# Side-chain swaps in a minibinder against a bacterial DUF35 protein

A loop tyrosine stood out at the modelled binding site of the target, a bacterial DUF35 domain-containing protein, where side chains from both a helix and the sheet of a 64-residue minibinder converged on its ring.

Target sequence: MKSEMMKKLEQVAFERTKPFCYGCYRQAPTGVCLSCGSDDLMRELPGAGVEYGLNWVIEHILREELTPVDLEAEFESSMEGCYADETQIGFIKVNTLWAIQQLDPTAWDMAKQEWVDSEEQEERIMTFDNGSTYYKVEDLESLE

Starting binder sequence: DEERRLERMAEVFRRRRREGIRAVVVERRDGRAVVLEMRGDEVLVEFRMSEERYRRLVARGLVQ

Co-folded model of the target and the binder:
Amino acid sequence: MKSEMMKKLEQVAFERTKPFCYGCYRQAPTGVCLSCGSDDLMRELPGAGVEYGLNWVIEHILREELTPVDLEAEFESSMEGCYADETQIGFIKVNTLWAIQQLDPTAWDMAKQEWVDSEEQEERIMTFDNGSTYYKVEDLESLE
Amino acid sequence: DEERRLERMAEVFRRRRREGIRAVVVERRDGRAVVLEMRGDEVLVEFRMSEERYRRLVARGLVQ
Repeated sequence: MKSEMMKKLEQVAFERTKPFCYGCYRQAPTGVCLSCGSDDLMRELPGAGVEYGLNWVIEHILREELTPVDLEAEFESSMEGCYADETQIGFIKVNTLWAIQQLDPTAWDMAKQEWVDSEEQEERIMTFDNGSTYYKVEDLESLE
Repeated sequence: DEERRLERMAEVFRRRRREGIRAVVVERRDGRAVVLEMRGDEVLVEFRMSEERYRRLVARGLVQ
């Protein structure tokens, strides 16, 4: 799944870019520079710049066109419905999820990590930077 | 490959410097360096090069 997604992202990045010869400062649409004969060309992404390879293009597209998953907000939303909205402690009513976070923040963080791992295993979210940023798989699939 | 690319970029950067075009880093993040070729205040080219290539070009005095 992730390797197939990377192939899709590479294809999207390829289709959005054009070959560029930096030595001659010109586009090389045939894949070979007509001025110097080079076939080792950069990719030019309009409005974003030039560089060799497609990985930088993928990074740019993800950053500019997709919204990273807000893991905290999505996890909290996923926990709603698991408990009563409020919990009574003596004469005080508190929000249940807030109270859990205050009373045992370590357990909250562990549960969140387990939820993230589950969402990734279920292929609903995906990361390309070792867990620093996640994107919804449906958003990745919609890229053209 | 990467060595050829580095040597080619170094040669072109030297040529452009003789033409009054300087290369300036404006951002370094997540293993990438954004380097601009500029004439005065005009940006001519924006590169999104690897941090490694950036550091090697700096070591040659070709990027400020």

That tyrosine was Tyr22, which with Tyr25 and Met42 formed an aromatic and nonpolar patch on the target. Nearby, the binder's third strand paired through its backbone with target Val50, and binder Arg32 reached Trp56 and Glu59 on a target helix.

All structures and outcomes described here were computed, and none was tested by experiment. Each variant carried a single swap in the running best, initially the starting binder, and was compared with it.

## 1. E46H

E46H was predicted to make the binder bind the target worse. On the third strand, histidine kept the glutamate's backbone hydrogen bond to target Val50 and added packing against target Ala48 and Gly49. These contacts did not explain the decline, and the swap was dropped.

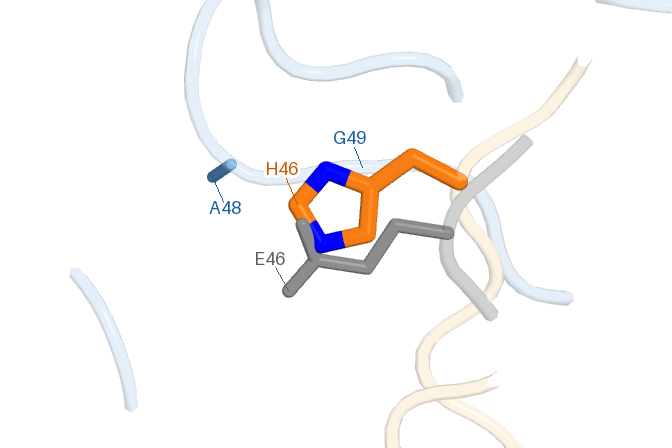
E46H beside target Ala48 and Gly49, with the old side chain in gray, the new one in orange and target residues in blue. Here and below, any dashes link polar atoms that lie close in one sampled model; the discussion ignores those that don't recur across predictions.

## 2. R5M

The modelled complex bearing R5M was likely far looser than that of the running best. Arg5, in the binder's first helix, had rested against target Asp40 and Tyr52 and formed a salt bridge with the aspartate. Methionine retained only Tyr52. Small gains elsewhere apparently could not offset leaving Asp40 without its positive partner, so Arg5 stayed.

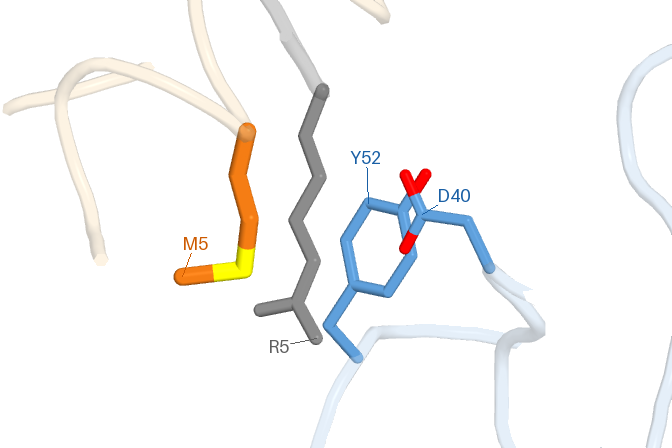
R5M with target Asp40 and Tyr52.

## 3. F47Y

After F47Y, the predicted interface was much less stable, and the binder could not be placed reliably. Phe47, on the third strand, had nestled against target Tyr22, Met42 and Val50. Tyrosine adds only a hydroxyl, which may have lacked room or a hydrogen-bonding partner in this largely nonpolar spot. The swap was discarded.

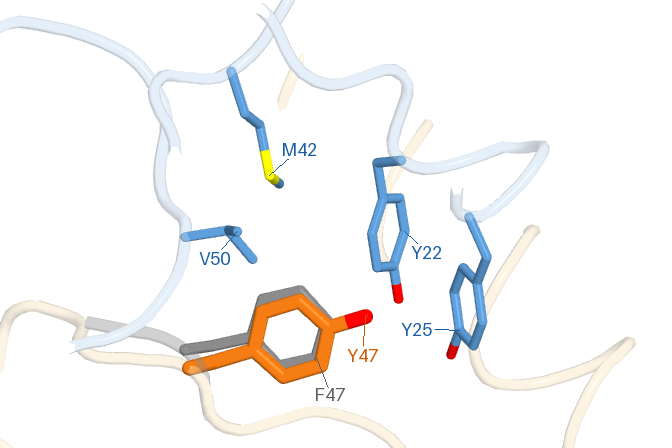
F47Y with target Tyr22, Tyr25, Met42 and Val50.

## 4. V12F

According to the model, V12F sharply decreased binding and left the binding arrangement uncertain. Val12 had projected from the first helix onto target Tyr22. A phenyl ring was perhaps too bulky for the space between helix and tyrosine, and valine was retained.

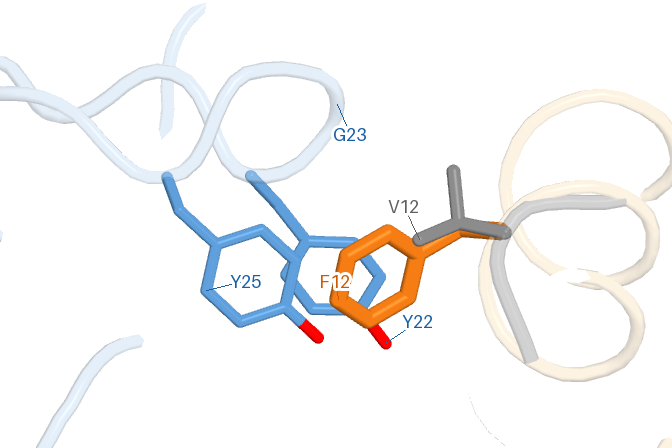
V12F laid onto the earlier design's pose, with target Tyr22, Gly23 and Tyr25.

## 5. F47I

With F47I, the binder was expected to bind far less strongly. Isoleucine still touched target Tyr22 but lost the phenylalanine's contacts with Met42 and Val50, and binder Arg32 left target Trp56. Nonpolar character alone seemed insufficient, perhaps because a side chain that branches next to the backbone could not reach across the patch. Phe47 remained.

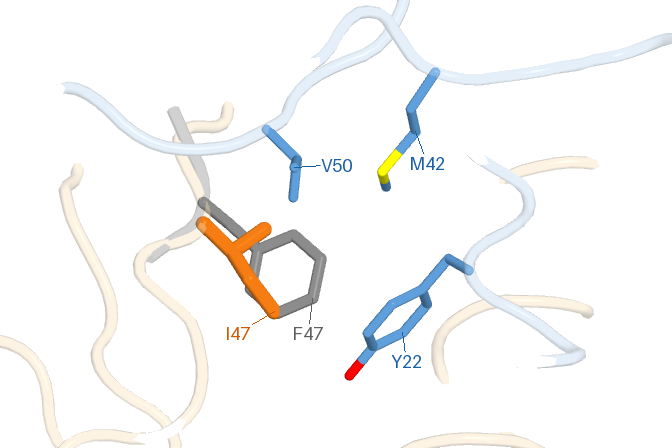
F47I with target Tyr22, Met42 and Val50.

## 6. R48Q

R48Q left predicted binding about the same. Like the arginine on this third-strand position, glutamine hydrogen-bonded to the backbone of target Ala48, paired with Val50 through its own backbone and lay against Trp56. It also removed a positive charge near target Arg63, without evident benefit. The charge thus appeared to matter little, and the running best was unchanged.

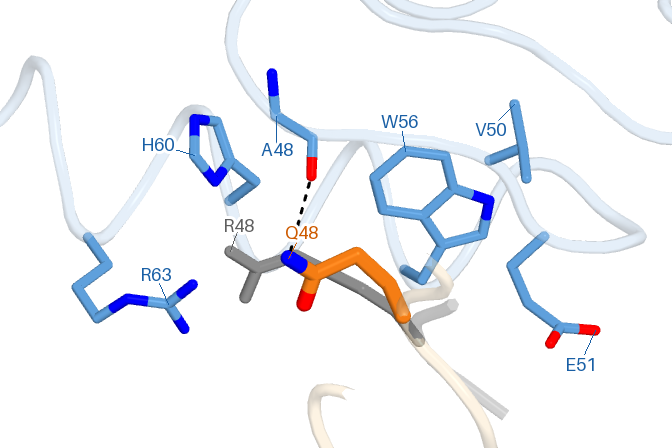
R48Q with target Ala48, Val50, Trp56 and Arg63.

## 7. R16K

The complex bearing R16K was predicted to be about as tight as the running best. Arg16, in the first helix, had both packed against target Tyr25 and hydrogen-bonded to it. Lysine kept only the packing, suggesting that the arginine's hydrogen bond contributed little. The swap was not adopted.

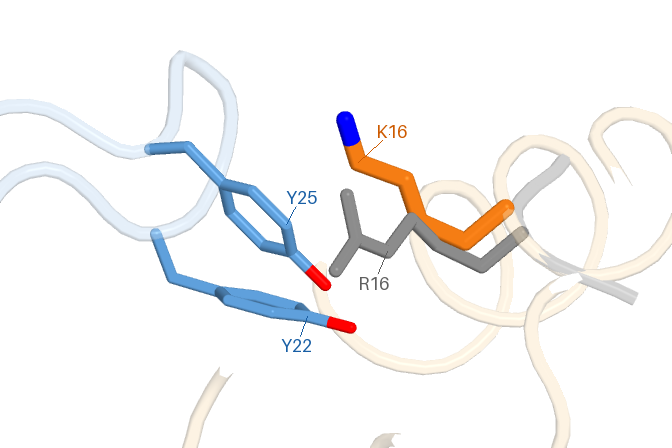
R16K with target Tyr22 and Tyr25.

## 8. R48N

The modelled interface was less stable after R48N. Asparagine preserved the contacts with target Val50 and Trp56 but lost the hydrogen bond to the Ala48 backbone. Binder Arg32 also lost its hold on target Trp56 and Glu59. One methylene shorter than the tolerated glutamine, asparagine probably fell short of Ala48, and it was set aside.

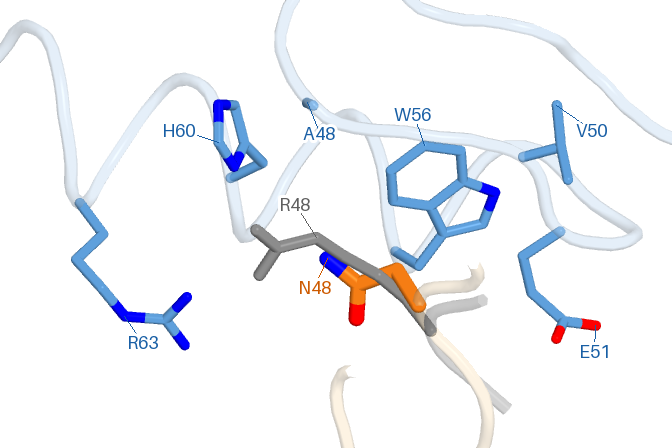
R48N with target Ala48, Val50, Trp56 and Arg63.

## 9. E37Y

In the model, E37Y greatly decreased binding, and no dependable pose emerged. Glu37, on the binder's second strand, had hydrogen-bonded to target Tyr22 and Tyr25 while packing against the former. Carboxylates are good acceptors for tyrosine hydroxyls, whereas another ring may have crowded the pair. Glutamate was kept.

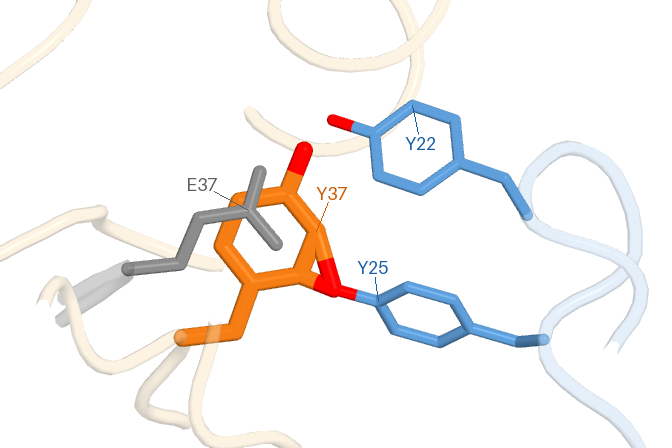
E37Y with target Tyr22 and Tyr25.

## 10. S50P

The binder carrying S50P was expected to bind more strongly. Ser50, late in the third strand, had made no persistent contact with the target, whereas proline rested against target Glu51. Proline also restricts the backbone and may have steadied the end of the strand. This variant became the running best.

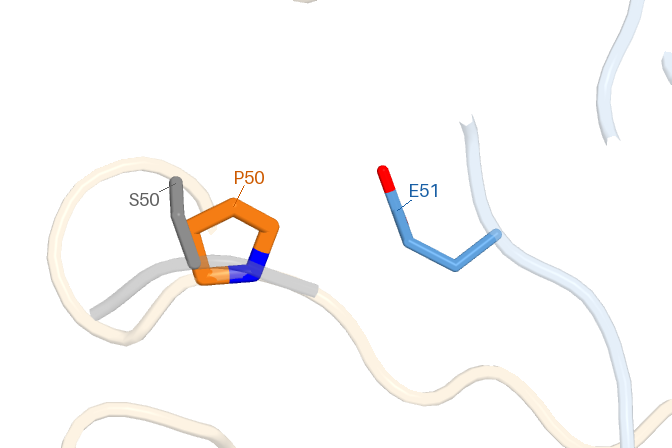
S50P with target Glu51.

## 11. R48Y

R48Y made predicted binding worse. Tyrosine maintained the arginine's contacts with target Val50 and Trp56 and gained a hydrogen bond to target Arg63, but gave up the one to the Ala48 backbone. As with asparagine, that loss plausibly drove the decline. Arg48 stayed.

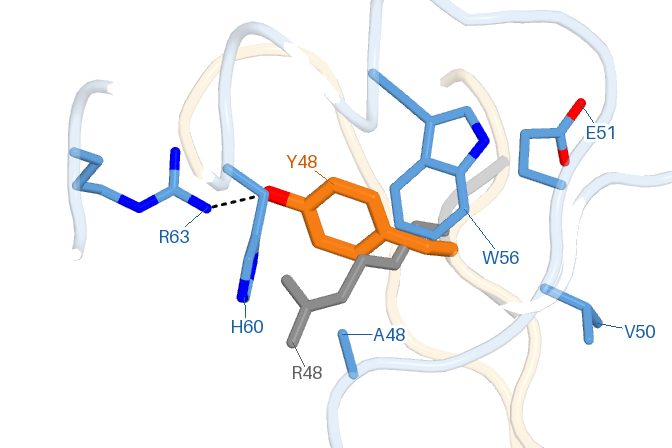
R48Y with target Ala48, Val50, Trp56 and Arg63.

## 12. R32K

The computed complex with R32K was likely much looser than that of the running best. From the second strand, lysine reproduced the arginine's salt bridge to target Glu59 but not its packing on Trp56, and binder Pro50 lost touch with target Glu51. Charge alone was apparently inadequate, perhaps because arginine's flat guanidinium group suits an indole ring better. The swap was rejected.

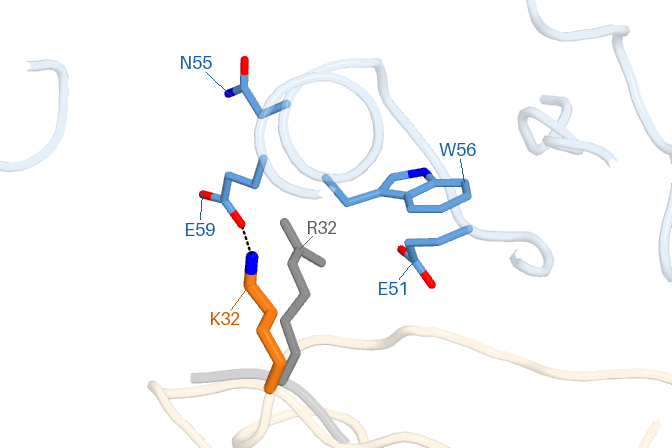
R32K with target Glu51, Asn55, Trp56 and Glu59.

## 13. E46L

The predicted interface was more stable after E46L. In the running best, Glu46 lay against target Gly49 and shared a backbone hydrogen bond with Val50, and leucine did the same, so the contacts did not account for the gain. An aliphatic side chain may have suited the exposed glycine backbone better than the polar glutamate or histidine. Leu46 was carried forward with Pro50.

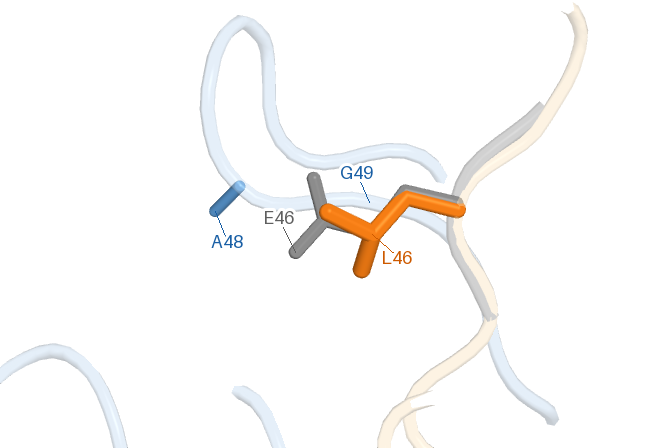
E46L with target Ala48 and Gly49.

## 14. F47L

According to the model, F47L left binding essentially unaffected. Leucine kept target Tyr22 and Met42 while losing Val50, and binder Pro50 again parted from target Glu51. Comparison with isoleucine, albeit in an earlier background, suggested that reaching Met42 mattered more than having a ring. The running best retained Phe47.

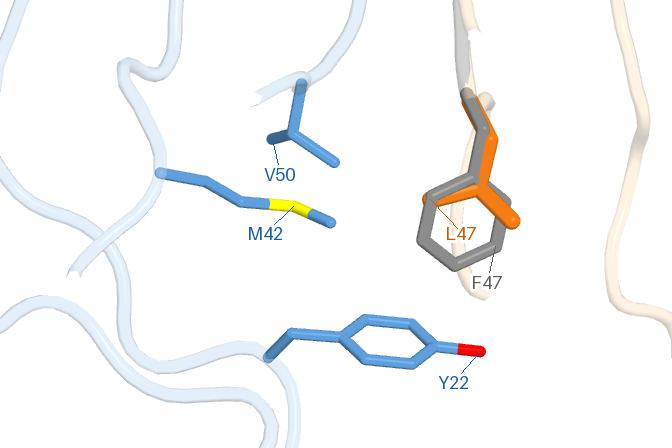
F47L with target Tyr22, Met42 and Val50.

## 15. R48S

With R48S, the binder was predicted to bind much less strongly. Serine still contacted target Val50 and Trp56 but made no hydrogen bond to the Ala48 backbone. Salt bridges from binder Asp30 to target Arg63 and from binder Arg32 to target Glu59 also vanished, as did the packing of binder Arg53 on target Tyr52. So small a residue may have left its surroundings unsupported, and it was not kept.

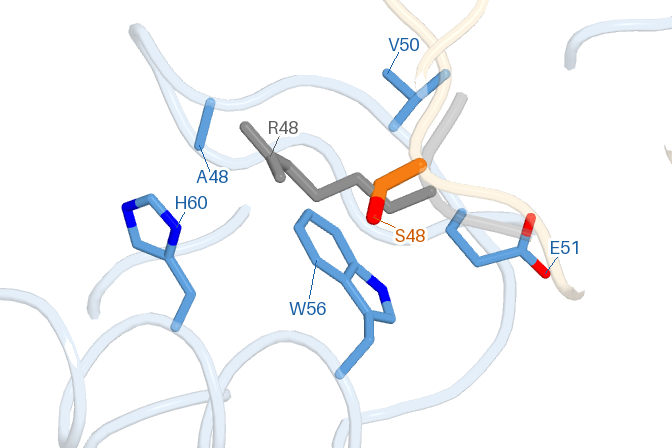
R48S with target Ala48, Val50, Trp56 and His60.

## 16. M49Y

M49Y made predicted binding far worse, with no trustworthy placement of the binder. Met49, on the third strand, had only grazed target Glu51, so its interface contacts offered little explanation. A rigid ring may have disturbed packing that the flexible methionine supported. The variant was discarded.

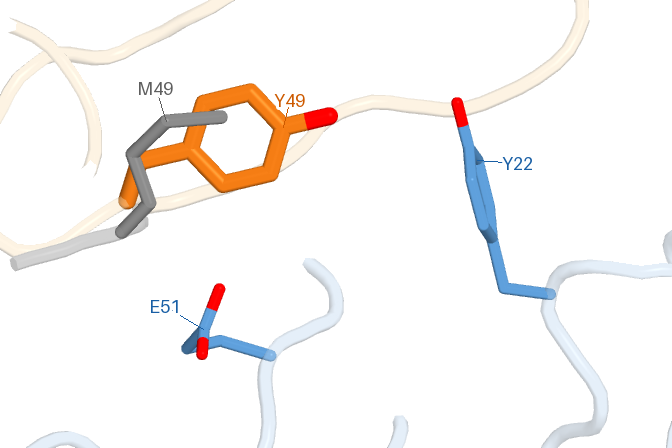
M49Y with target Tyr22 and Glu51.

## 17. M49K

The complex bearing M49K was predicted to be far looser than the running best, and its geometry was likewise uncertain. Lysine might have complemented target Glu51, which methionine merely brushed, but no such benefit appeared. Together with the tyrosine result, this hinted that Met49 had a structural role within the binder, and it was retained.

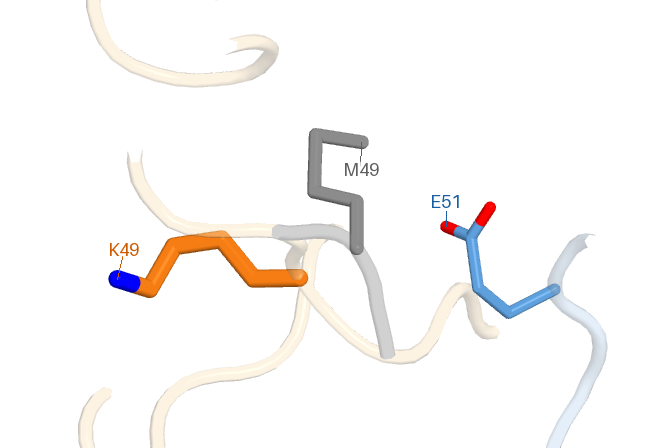
M49K with target Glu51.

## 18. R16H

The modelled interface was more stable after R16H. Histidine preserved the arginine's packing and hydrogen bond with target Tyr25, while also resting on Gly23 and hydrogen-bonding to its backbone. The compact ring perhaps fitted this loop more closely than arginine or lysine.

Other binder residues rearranged as well. Arg8, Met9 and Ile21 gained packing on target Asp40, Tyr52 and Tyr25, respectively. Meanwhile, Arg5 lost its salt bridge to target Asp40, and target Tyr22 lost its packing with Phe13 and its hydrogen bond with Glu37. This variant became the running best.

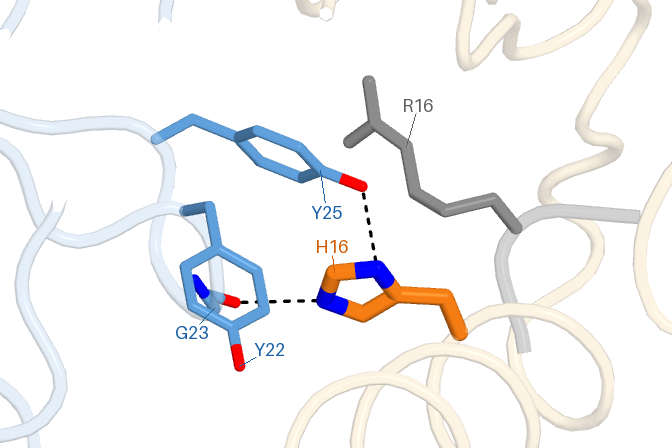
R16H with target Tyr22, Gly23 and Tyr25.

## 19. D30L

In the model, D30L strongly decreased binding and left the pose in doubt. Asp30, in a binder loop, had lain against target Arg63 and formed a salt bridge with it. Leucine could not supply that charge pairing and may also have suited the loop poorly. Aspartate was kept.

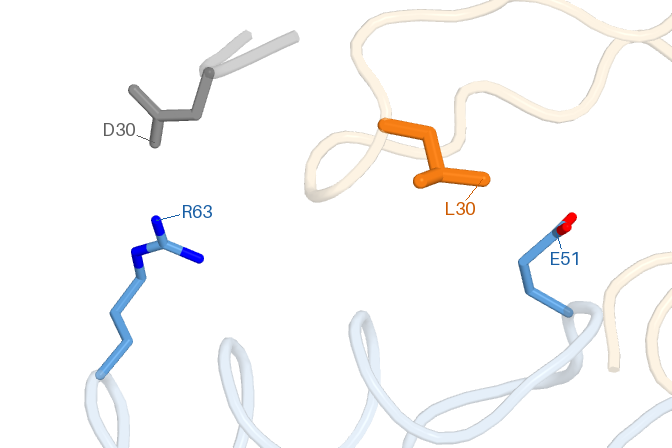
D30L laid onto the earlier design's pose, with target Glu51 and Arg63.

## The resulting design and the target's preferences

The best design overall combined S50P, E46L and R16H. It was predicted to bind far better than the starting binder, through a confidently modelled interface.

Final binder sequence: DEERRLERMAEVFRRHRREGIRAVVVERRDGRAVVLEMRGDEVLVLFRMPEERYRRLVARGLVQ

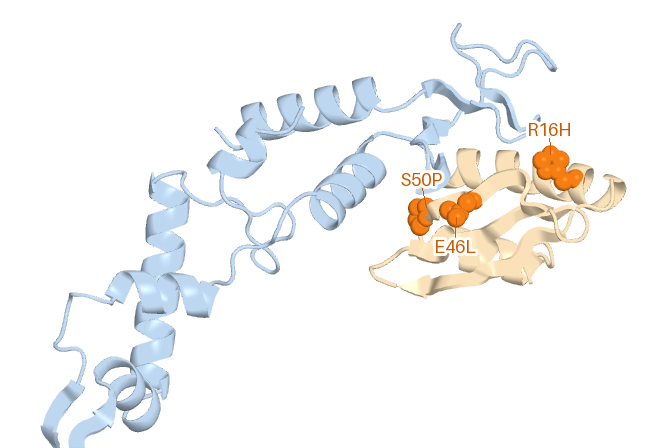
The whole final complex, with the target in pale blue, the binder in pale orange and side chains that differ from the start as orange spheres.

Around target Tyr22, Tyr25 and Met42, the predictions favored close fit over added bulk. Binder position 47 needed a nonpolar side chain reaching Met42, either phenylalanine or leucine, and fared badly with isoleucine or tyrosine. Val12 and Glu37 were both much preferred to aromatic replacements, while histidine at binder position 16 engaged target Gly23 and Tyr25 together.

Along the strand paired with target Val50, the predictions favored leucine at binder position 46, methionine at 49 and proline at 50, although proline's contact with target Glu51 did not persist in the final model. Binder position 48 was best served by arginine or glutamine, long side chains that hydrogen-bonded to the backbone of target Ala48.

Among the charged contacts, the predictions favored binder Asp30 opposite target Arg63, and binder Arg32 spanning target Trp56 and Glu59. Arginine was also preferred at binder position 5, although Arg8 supplied the salt bridge to target Asp40 in the final model. The changes to avoid were removing these charges, substituting lysine for Arg32, placing a short residue or tyrosine at position 48, and crowding the target's tyrosines with large rings.